A binder at this site has to cover hydrophobic side chains on a helix and neighboring strands while accommodating the polar and charged groups around them. The target was a DUF695 domain-containing protein from Gammaproteobacteria, and the binder was an antibody Fv. Nothing here was measured; structures and outcomes alike came from computational prediction.

Target sequence: MAFSNRWITADGTFQNDPITIRYRDGVEDEKGSGQYPHCIQIVWEASDVDADTGYPNQAELIKIDAFNQKLMQAIESKPCGLLVMVLTSQGINQWILYATSNEEVTLALDSIPTDTGLYPIEVSSEEDADWLVFTQLRDAIKTQ

Starting Fv: VH: EVTLKESGPALVKPTQTLTLTCTFSGFSESIKLQGVGWIRQPPGKALEWLANIIVLNFTVYNPSLKNRLTISKDTSKNQVVLTMTNMDPVDTATYYCARADKFGFDVWGQGTMVTVSS VL: DIQMTQSPSSLSASVGDRVTITCLASEDIDDKLAWYQQKPGKAPKLLIYAADNLESGVPSRFSGSGSGTDYTLTISSLQPEDFATYYCQQNNILPLTFGGGTKVEIK

Here is the predicted structure of the unmutated complex.
């Protein structure tokens, strides 16, 4: 069965700058399962930003959305993980996902087709069996 | 077993900037995934929340004080630092750091008394 | 801002008494309420989280109840070590706010 398709969008501020967070609703079973203890963070540094918001501009966002769709397909089909949060802020778009292993996500990322070159992403990972990155950010934006 | 300890000056003159440090010990190797808040209590008065810092250095401030407060996390030292500018005698209080989560503040430091006077 | 009103502001009671302390929020806080105990010269200690969950290591004579805007801390049989000031605190909407406190004294 596929993961939840319910996403909640929230706008807020971080260090006095606007931020938009999309987070996945209905993932309590996956959080509680113990199957996805690795928090993977993927950061896309935009080369072009909107002068008014500081967010990636429209052309960059089109590329980011295309990558987002390919990322979800690559990690969730087997699955080796699930995307739980996407943050858009000053010059960056960031994905937070939880995975069964770092190695499987690396293989899934390597499998994503590139159109014209390498994606401008940096990947980091950390053990987070309790999903603290997800829950703390979700709860913080809900209280703003 | 987790302990937090506040450190900083006991006496600050009006208009000066206060810098307080909260040091974690006895817990996991890193505060990277820990939420930390600062709360103050004027003598004989109620508690007042100042700021929280959580994962990814996400920060939230009490809006009545946000122009005076800066909170940061130094994971290499297991420390959280609070800076408060333009101190005034009404800011005299005991300052606490505490571990924060969505349920509240479950572990508190012993507190440090800061007096603001000429 | 959500205002938290505690009542009473102080009370006197005997060892063995049942004590109740009320916390009223100015708007619905969705059970996101904590209770703290603070003894003179000491830091606050978390007793109850999410309105009715007892923090680990806290004696079972403490309990929390309520919903919406009205919350209650109960001490079923007051002990000598329960002399303290008790604070409620909401975690629903920033800024996080505390009640004014309820001082519990022995008769």
């Amino acid at each position: 069965m596929a993961f939840s398709n319910r996403w909640i969008t929230a706008d807020g501020t971080f260090q006095n700058d606007p931020i938009t967070i999309r987070y996945r609703d209905g993932v309590e079973d996956e959080k509680g399962s113990g199957q996805y203890p690795h928090c993977i963070q993927i950061v896309w540094e935009a080369s072009d930003v909107d002068a008014d918001t500081g967010y990636p501009n429209q052309a960059e966002l089109i590329k980011i959305d295309a990558f987002n769709q390919k990322l979800m397909q690559a990690i969730e089909s087997k699955p080796c993980g699930l995307l739980v949060m996407v943050l858009t802020s000053q010059g960056i778009n960031q994905w937070i996902l939880y995975a069964t292993s770092n190695e499987e996500v690396t293989l899934a990322l390597d499998s994503i087709p590139t159109d014209t070159g390498l994606y401008p992403i940096e990947v980091s990972s950390e053990e987070d069996a309790d999903w603290l990155v997800f829950t703390q950010l979700r709860d913080a934006i809900k209280t703003q | 077993e987790v302990t937090l300890k506040e450190s900083g000056p006991a006496l600050v003159k009006p208009t000066q900037t206060l810098t307080l440090t909260c040091t974690f010990s006895g817990f996991s190797e890193s505060i990277k995934l820990q939420g930390v808040g600062w709360i103050r209590q004027p003598p004989g008065k109620a508690l007042e929340w100042l700021a929280n810092i959580i994962v990814l250095n996400f920060t939230v401030y009490n809006p009545s004080l946000k122009n005076r407060l800066t909170i940061s996390k130094d994971t290499s030292k297991n420390q959280v630092v609070l800076t408060m500018t333009n101190m005034d005698p009404v800011d005299t209080a005991t300052y606490y750091c505490a571990r924060a989560d969505k349920f509240g503040f479950d572990v508190w430091g012993q507190g440090t008394m800061v007096t603001v006077s000429s | 801002d959500i205002q938290m009103t505690q009542s009473p502001s102080s009370l006197s009671a005997s060892v063995g008494d049942r004590v109740t302390i009320t916390c009223l929020a100015s708007e619905d806080i969705d059970d996101k309420l904590a209770w703290y105990q603070q003894k003179p010269g000491k830091a606050p200690k978390l007793l109850i989280y999410a309105a009715d969950n007892l923090e680990s290591g806290v004696p079972s004579r403490f309990s929390g109840s309520g919903s919406g805007t009205d919350y209650t801390l109960t001490i079923s049989s007051l002990q000598p070590e329960d002399f303290a000031t008790y604070y409620c605190q909401q975690n629903n909407i920033l800024p996080l706010t505390f009640g004014g406190g309820t001082k519990v004294e022995i008769k």

Numbering runs sequentially along each chain. In the starting model, heavy-chain CDR-H2 lay against target Phe14, Ile19 and the helix around Gln136 and Leu137. CDR-H1 reached target Glu126 and Asp128, while light-chain CDR-L3 met target Thr143.

The first design combined heavy-chain Thr59 to Ser and Val60 to Leu in CDR-H2. The threonine had grazed target Phe14 and Gln15, and the valine target Gln144. In our computational screen, the pair was predicted to strengthen binding greatly, and this design became the parent. Ser59 kept the same faint contacts, Leu60 also brushed target Ala140, and light-chain Ile93 settled against target Thr143. Leucine's longer reach may have helped, but this comparison could not separate the substitutions.

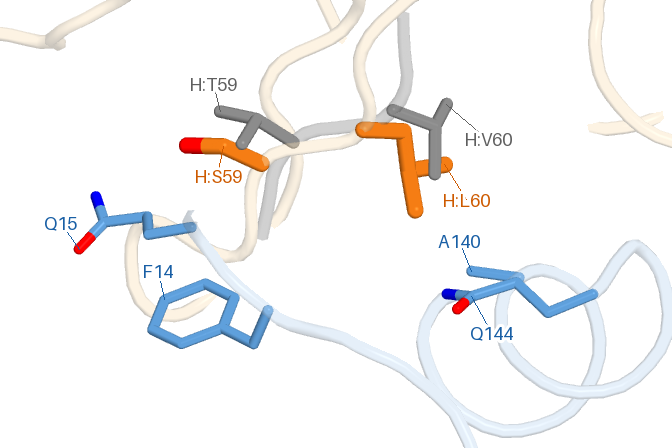
Heavy-chain Thr59 to Ser and Val60 to Leu, with old side chains gray, new ones orange, and target Phe14, Gln15, Ala140 and Gln144 blue. The close-ups each come from a single predicted structure, whose polar contacts are dashed; the description keeps to bonds found in a majority of the models.

Heavy-chain Leu33 to Tyr changed a CDR-H1 residue that rested on target Asp128 and Leu132 and hydrogen-bonded through its backbone to Gln136. The prediction made it a likely setback. Tyrosine kept those contacts, reached target Val133 and hydrogen-bonded to Glu126, but heavy-chain Leu56 left target Leu137 and heavy-chain Lys102 left target Asp139. Accommodating the polar ring may have cost more than its hydrogen bond returned.

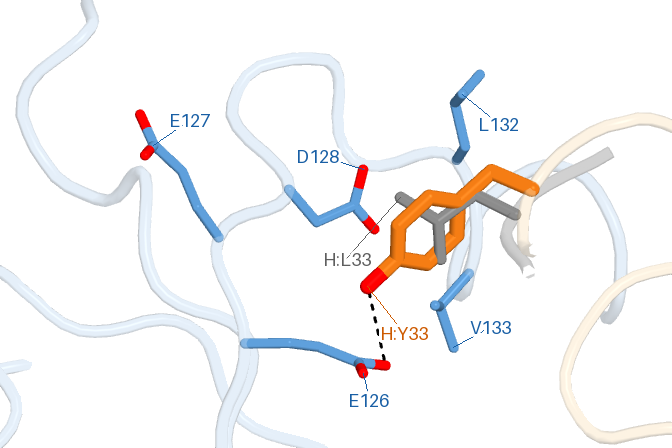
Heavy-chain Leu33 to Tyr, beside target Glu126, Asp128, Leu132 and Val133.

Heavy-chain Ser59 to Trp replaced a side chain that only skimmed target Phe14 and Gln15. Once it was introduced, the Fv became a much weaker binder in the model. Tryptophan pressed against both residues and made a backbone hydrogen bond to target Gln144, but the antibody sat in a different pose. The original arrangement probably had no room for an indole.

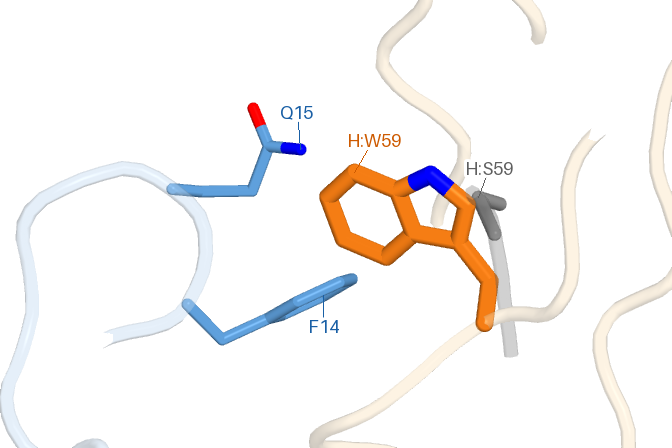
Heavy-chain Ser59 to Trp, beside target Phe14 and Gln15.

Heavy-chain Leu56 to Ile altered a CDR-H2 residue that lay against target Leu137. When assessed, the design was predicted to underperform the parent by a wide margin. The pose shifted, isoleucine met target Ile92 instead, and heavy-chain Phe58 lost target Ile19. Since both isomers are hydrophobic, branching closer to the backbone was the likely difficulty.

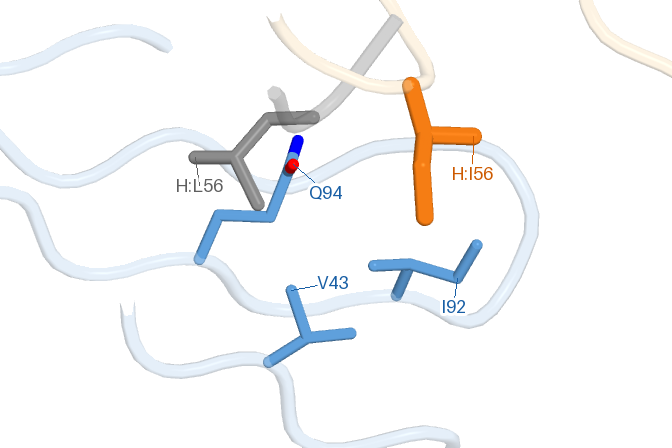
Heavy-chain Leu56 to Ile, with the parent overlaid on this design's pose near target Val43, Ile92 and Gln94.

The next design paired heavy-chain Leu56 to His with Phe58 to Val. Both original residues touched target Leu137, and the phenylalanine also covered Phe14 and Ile19. The screen predicted much weaker binding. Histidine hydrogen-bonded to target Gln41, while valine retained only target Phe14. One polar contact probably could not repay so much lost hydrophobic packing, though each substitution's share was unresolved.

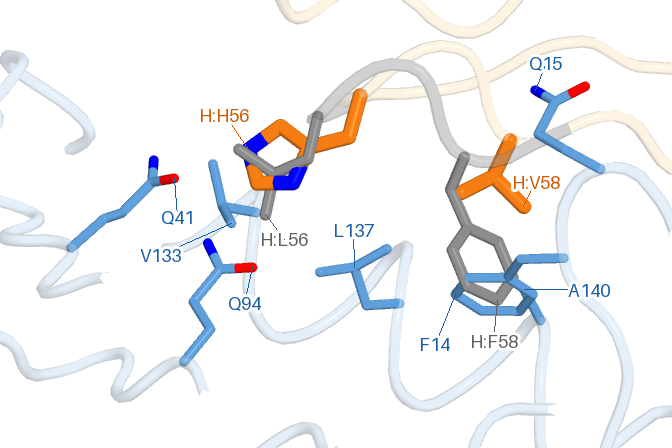
Heavy-chain Leu56 to His and Phe58 to Val, near target Phe14, Gln41 and Leu137.

Heavy-chain Gln34 to Val changed a CDR-H1 residue in marginal contact with target Leu132 and Gln136. By the model's account it was likely an improvement, and it was carried forward. Valine merely brushed target Gln136, so the contacts did not explain the gain. An effect on loop shape was one possibility.

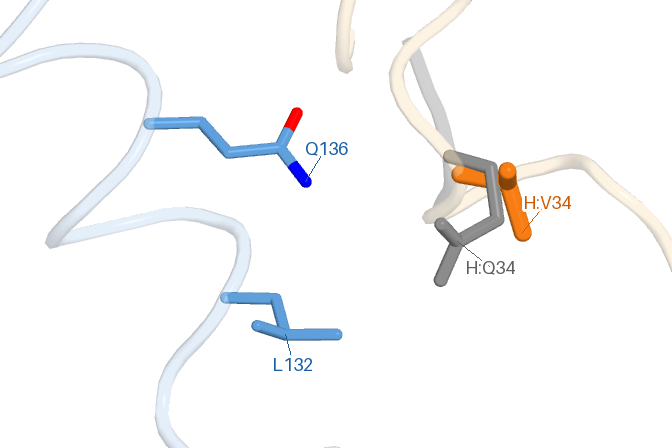
Heavy-chain Gln34 to Val, beside target Leu132 and Gln136.

Heavy-chain Ile54 to Met came with light-chain Ile93 to Val. The first isoleucine, in CDR-H2, sat on target Gln136 and Leu137, and the second, in CDR-L3, on target Thr143. With both introduced, the Fv became a far weaker predicted binder. No reliable pose emerged, leaving the new contacts unknown. Flexible methionine may have fitted the helix less well, but the light-chain change could also have contributed.

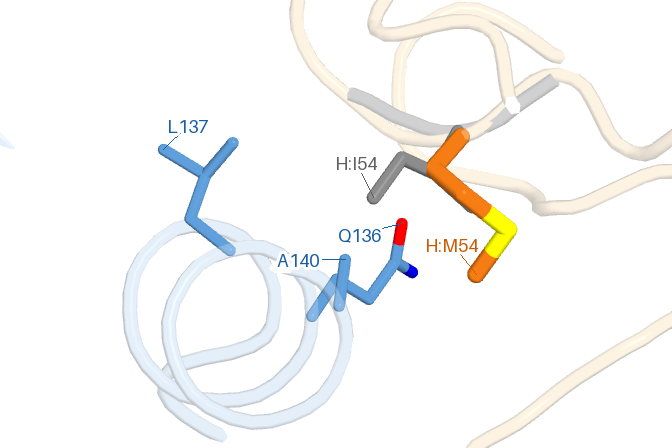
Heavy-chain Ile54 to Met, overlaid on the parent's pose near target Gln136, Leu137 and Ala140.

Another design joined heavy-chain Leu33 to Phe with light-chain Leu94 to Ile. The former leucine packed against target Asp128 and Leu132, while the latter, in CDR-L3, held target Thr143 through packing and a backbone-to-backbone hydrogen bond. On computational assessment, the design performed about like the parent, which was retained. Those contacts survived, with phenylalanine adding target Glu126 and Val133 and isoleucine adding target Gln144, but heavy-chain Leu56 lost target Leu137. Gains and losses may have cancelled.

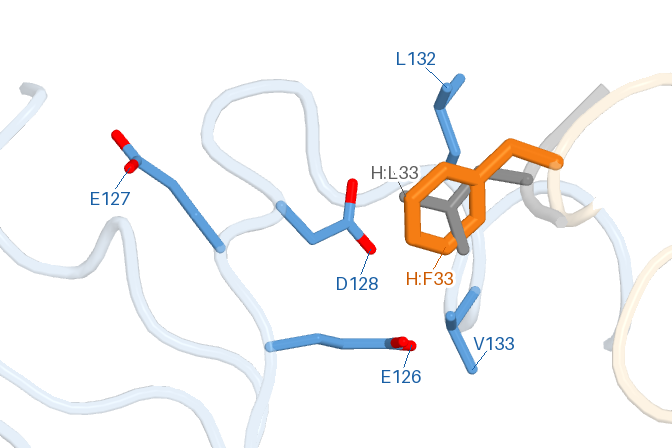
Heavy-chain Leu33 to Phe, beside target Glu126, Asp128, Leu132 and Val133.

Heavy-chain Leu33 to Tyr was then tried in the parent carrying heavy-chain Val34, where the leucine still rested on target Asp128 and Leu132. In the screen, it was predicted to weaken binding sharply. Tyrosine hydrogen-bonded to target Glu126 and the Glu127 backbone but left Asp128, and heavy-chain Leu56 again lost target Leu137. The phenylalanine design had tolerated that last loss, which suggested that positioning the hydroxyl carried a cost of its own.

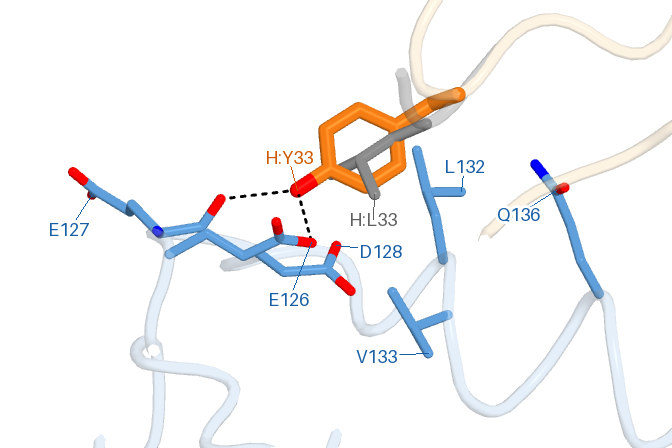
Heavy-chain Leu33 to Tyr, near target Glu126, Glu127, Asp128 and Gln136.

Light-chain Ile93 to Asn put an amide where a hydrocarbon had leaned on target Thr143. The modelled result was likely a wash, and the parent kept isoleucine. Asparagine scarcely reached the threonine, implying that this packing contributed little.

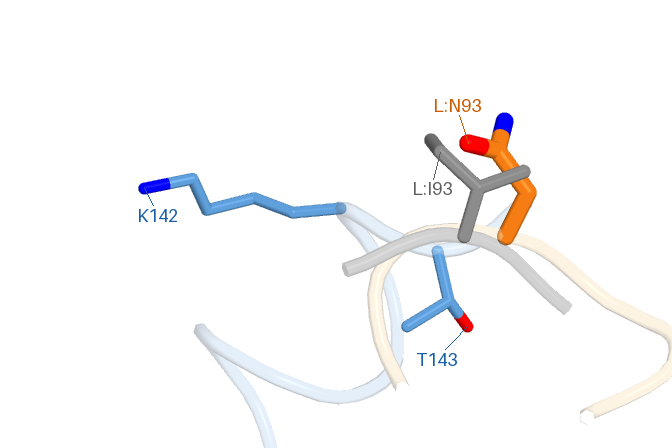
Light-chain Ile93 to Asn, beside target Lys142 and Thr143.

Heavy-chain Val55 to Leu was combined with light-chain Ile93 to Ser. The CDR-H2 valine nestled among target Val133, Gln136 and Leu137, with a backbone hydrogen bond to Gln136, and the isoleucine touched target Thr143. Once these were introduced, predicted binding became far weaker, and the model could not place the antibody with confidence. Given the tolerance for asparagine at light-chain position 93, crowding by the larger leucine seemed the likelier cause, although it was never tested alone.

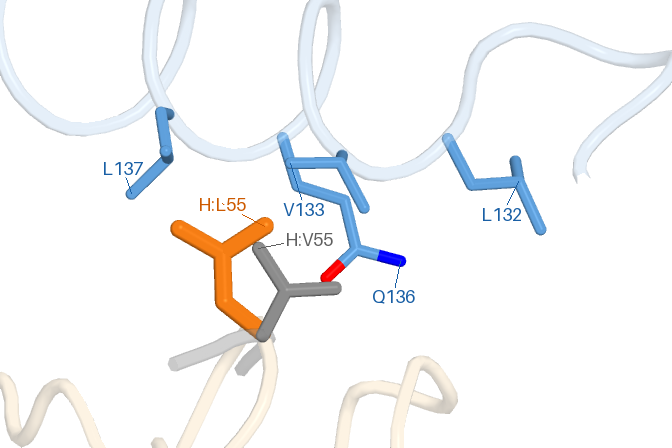
Heavy-chain Val55 to Leu, overlaid on the parent's pose near target Val133, Gln136 and Leu137.

Heavy-chain Leu33 to Val accompanied heavy-chain Asn57 to Thr. The leucine lay on target Asp128 and Leu132, whereas the CDR-H2 asparagine just grazed target Phe14. When assessed, the design fell far short of the parent in predicted binding and gave no trustworthy pose. Valine may have been too short, or either beta-branched replacement may have distorted its loop.

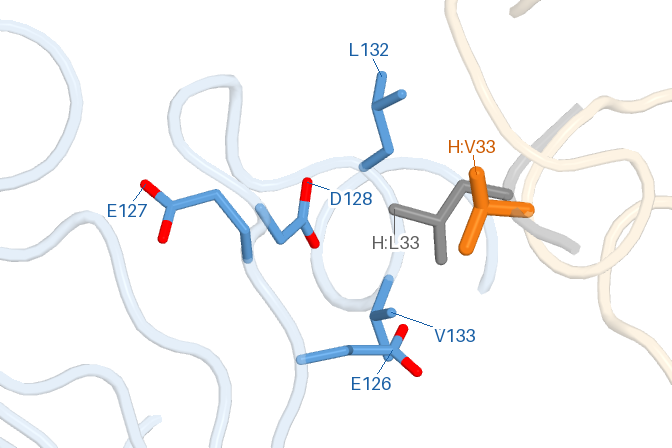
Heavy-chain Leu33 to Val, overlaid on the parent's pose near target Glu126, Asp128 and Leu132.

Light-chain Leu94 to Tyr enlarged the residue that packed against target Thr143 and paired with its backbone. The screen predicted a large loss of binding strength. Tyrosine preserved both interactions and reached target Gln144, while heavy-chain Leu60 traded target Ala140 for Gln144. The design with light-chain Ile94 had not lost the Ala140 contact, so the bulky ring may have done harm by displacing that leucine.

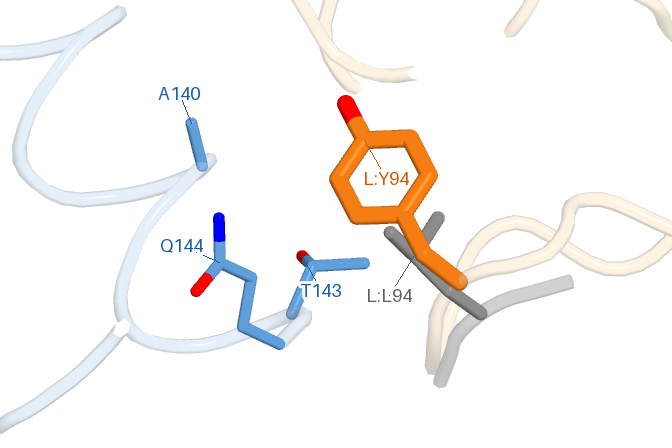
Light-chain Leu94 to Tyr, beside target Ala140, Thr143 and Gln144.

Heavy-chain Gly35 to Ala added a methyl group to a CDR-H1 residue that hardly touched target Gln136. The prediction marked it as a likely improvement, and it joined the parent. Alanine's contact was just as faint, offering no explanation. It may have steadied the backbone or filled a small space within the antibody.

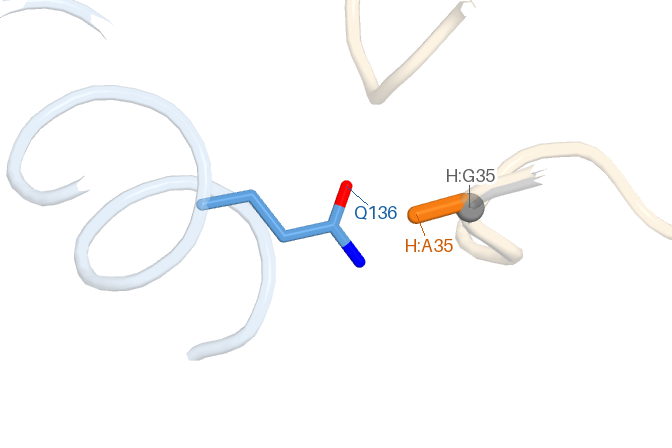
Heavy-chain Gly35 to Ala, beside target Gln136.

Heavy-chain Leu60 to Val restored the starting residue at a position where leucine now sat against target Ala140. Once valine was back, the Fv became a weaker binder in the model, so leucine stayed. Valine lost that packing and only skimmed target Gln144, supporting the idea that the longer side chain helped by reaching the helix.

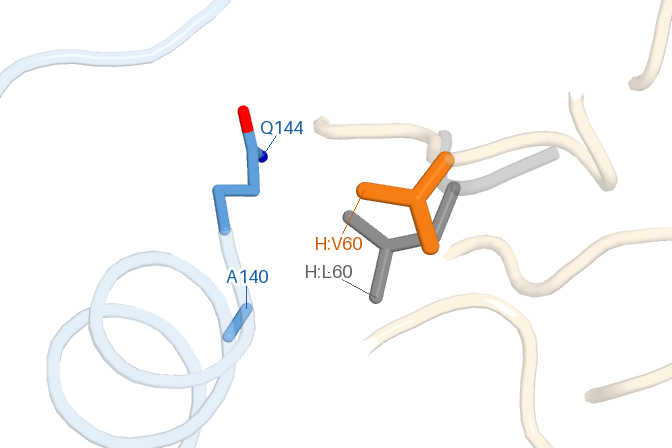
Heavy-chain Leu60 to Val, beside target Ala140 and Gln144.

The best design overall carried heavy-chain Gln34 to Val, Gly35 to Ala, Thr59 to Ser and Val60 to Leu. Its interface was modelled with confidence, and it was predicted to bind far better than the starting Fv.

Final Fv: VH: EVTLKESGPALVKPTQTLTLTCTFSGFSESIKLVAVGWIRQPPGKALEWLANIIVLNFSLYNPSLKNRLTISKDTSKNQVVLTMTNMDPVDTATYYCARADKFGFDVWGQGTMVTVSS VL: DIQMTQSPSSLSASVGDRVTITCLASEDIDDKLAWYQQKPGKAPKLLIYAADNLESGVPSRFSGSGSGTDYTLTISSLQPEDFATYYCQQNNILPLTFGGGTKVEIK

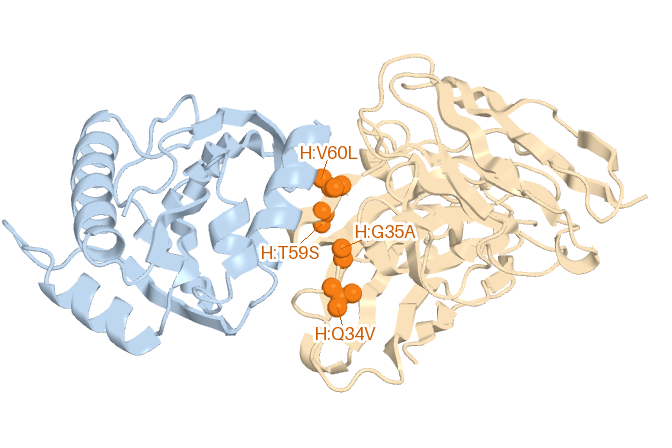
The whole final complex, with the target pale blue, the binder pale orange and side chains that differ from the start as orange spheres.

The predictions favored a closely fitted hydrophobic CDR-H2: heavy-chain Ile54, Val55 and Leu56 around target Leu137, aromatic Phe58 across target Phe14, Ile19, Leu87 and Leu137, and Leu60 reaching target Ala140. Around this core, heavy-chain Lys32 formed a salt bridge with target Glu126, the backbones of heavy-chain Leu33 and Val55 hydrogen-bonded to target Gln136, and heavy-chain Phe103 rested on target Asp139. Light-chain Leu94 paired with the backbone of target Thr143.

The models also preferred valine and alanine at heavy-chain positions 34 and 35 despite minimal target contact, a sizeable nonpolar residue at heavy-chain 33 and an aliphatic one at light-chain 94. Light-chain position 93 tolerated asparagine. They disfavored tyrosine at heavy-chain 33 or light-chain 94, tryptophan at heavy-chain 59, and every design that altered heavy-chain 54 through 58, although most of those changes came in pairs. Preserving the fit of the hydrophobic core was predicted to serve better than gaining hydrogen bonds at its expense.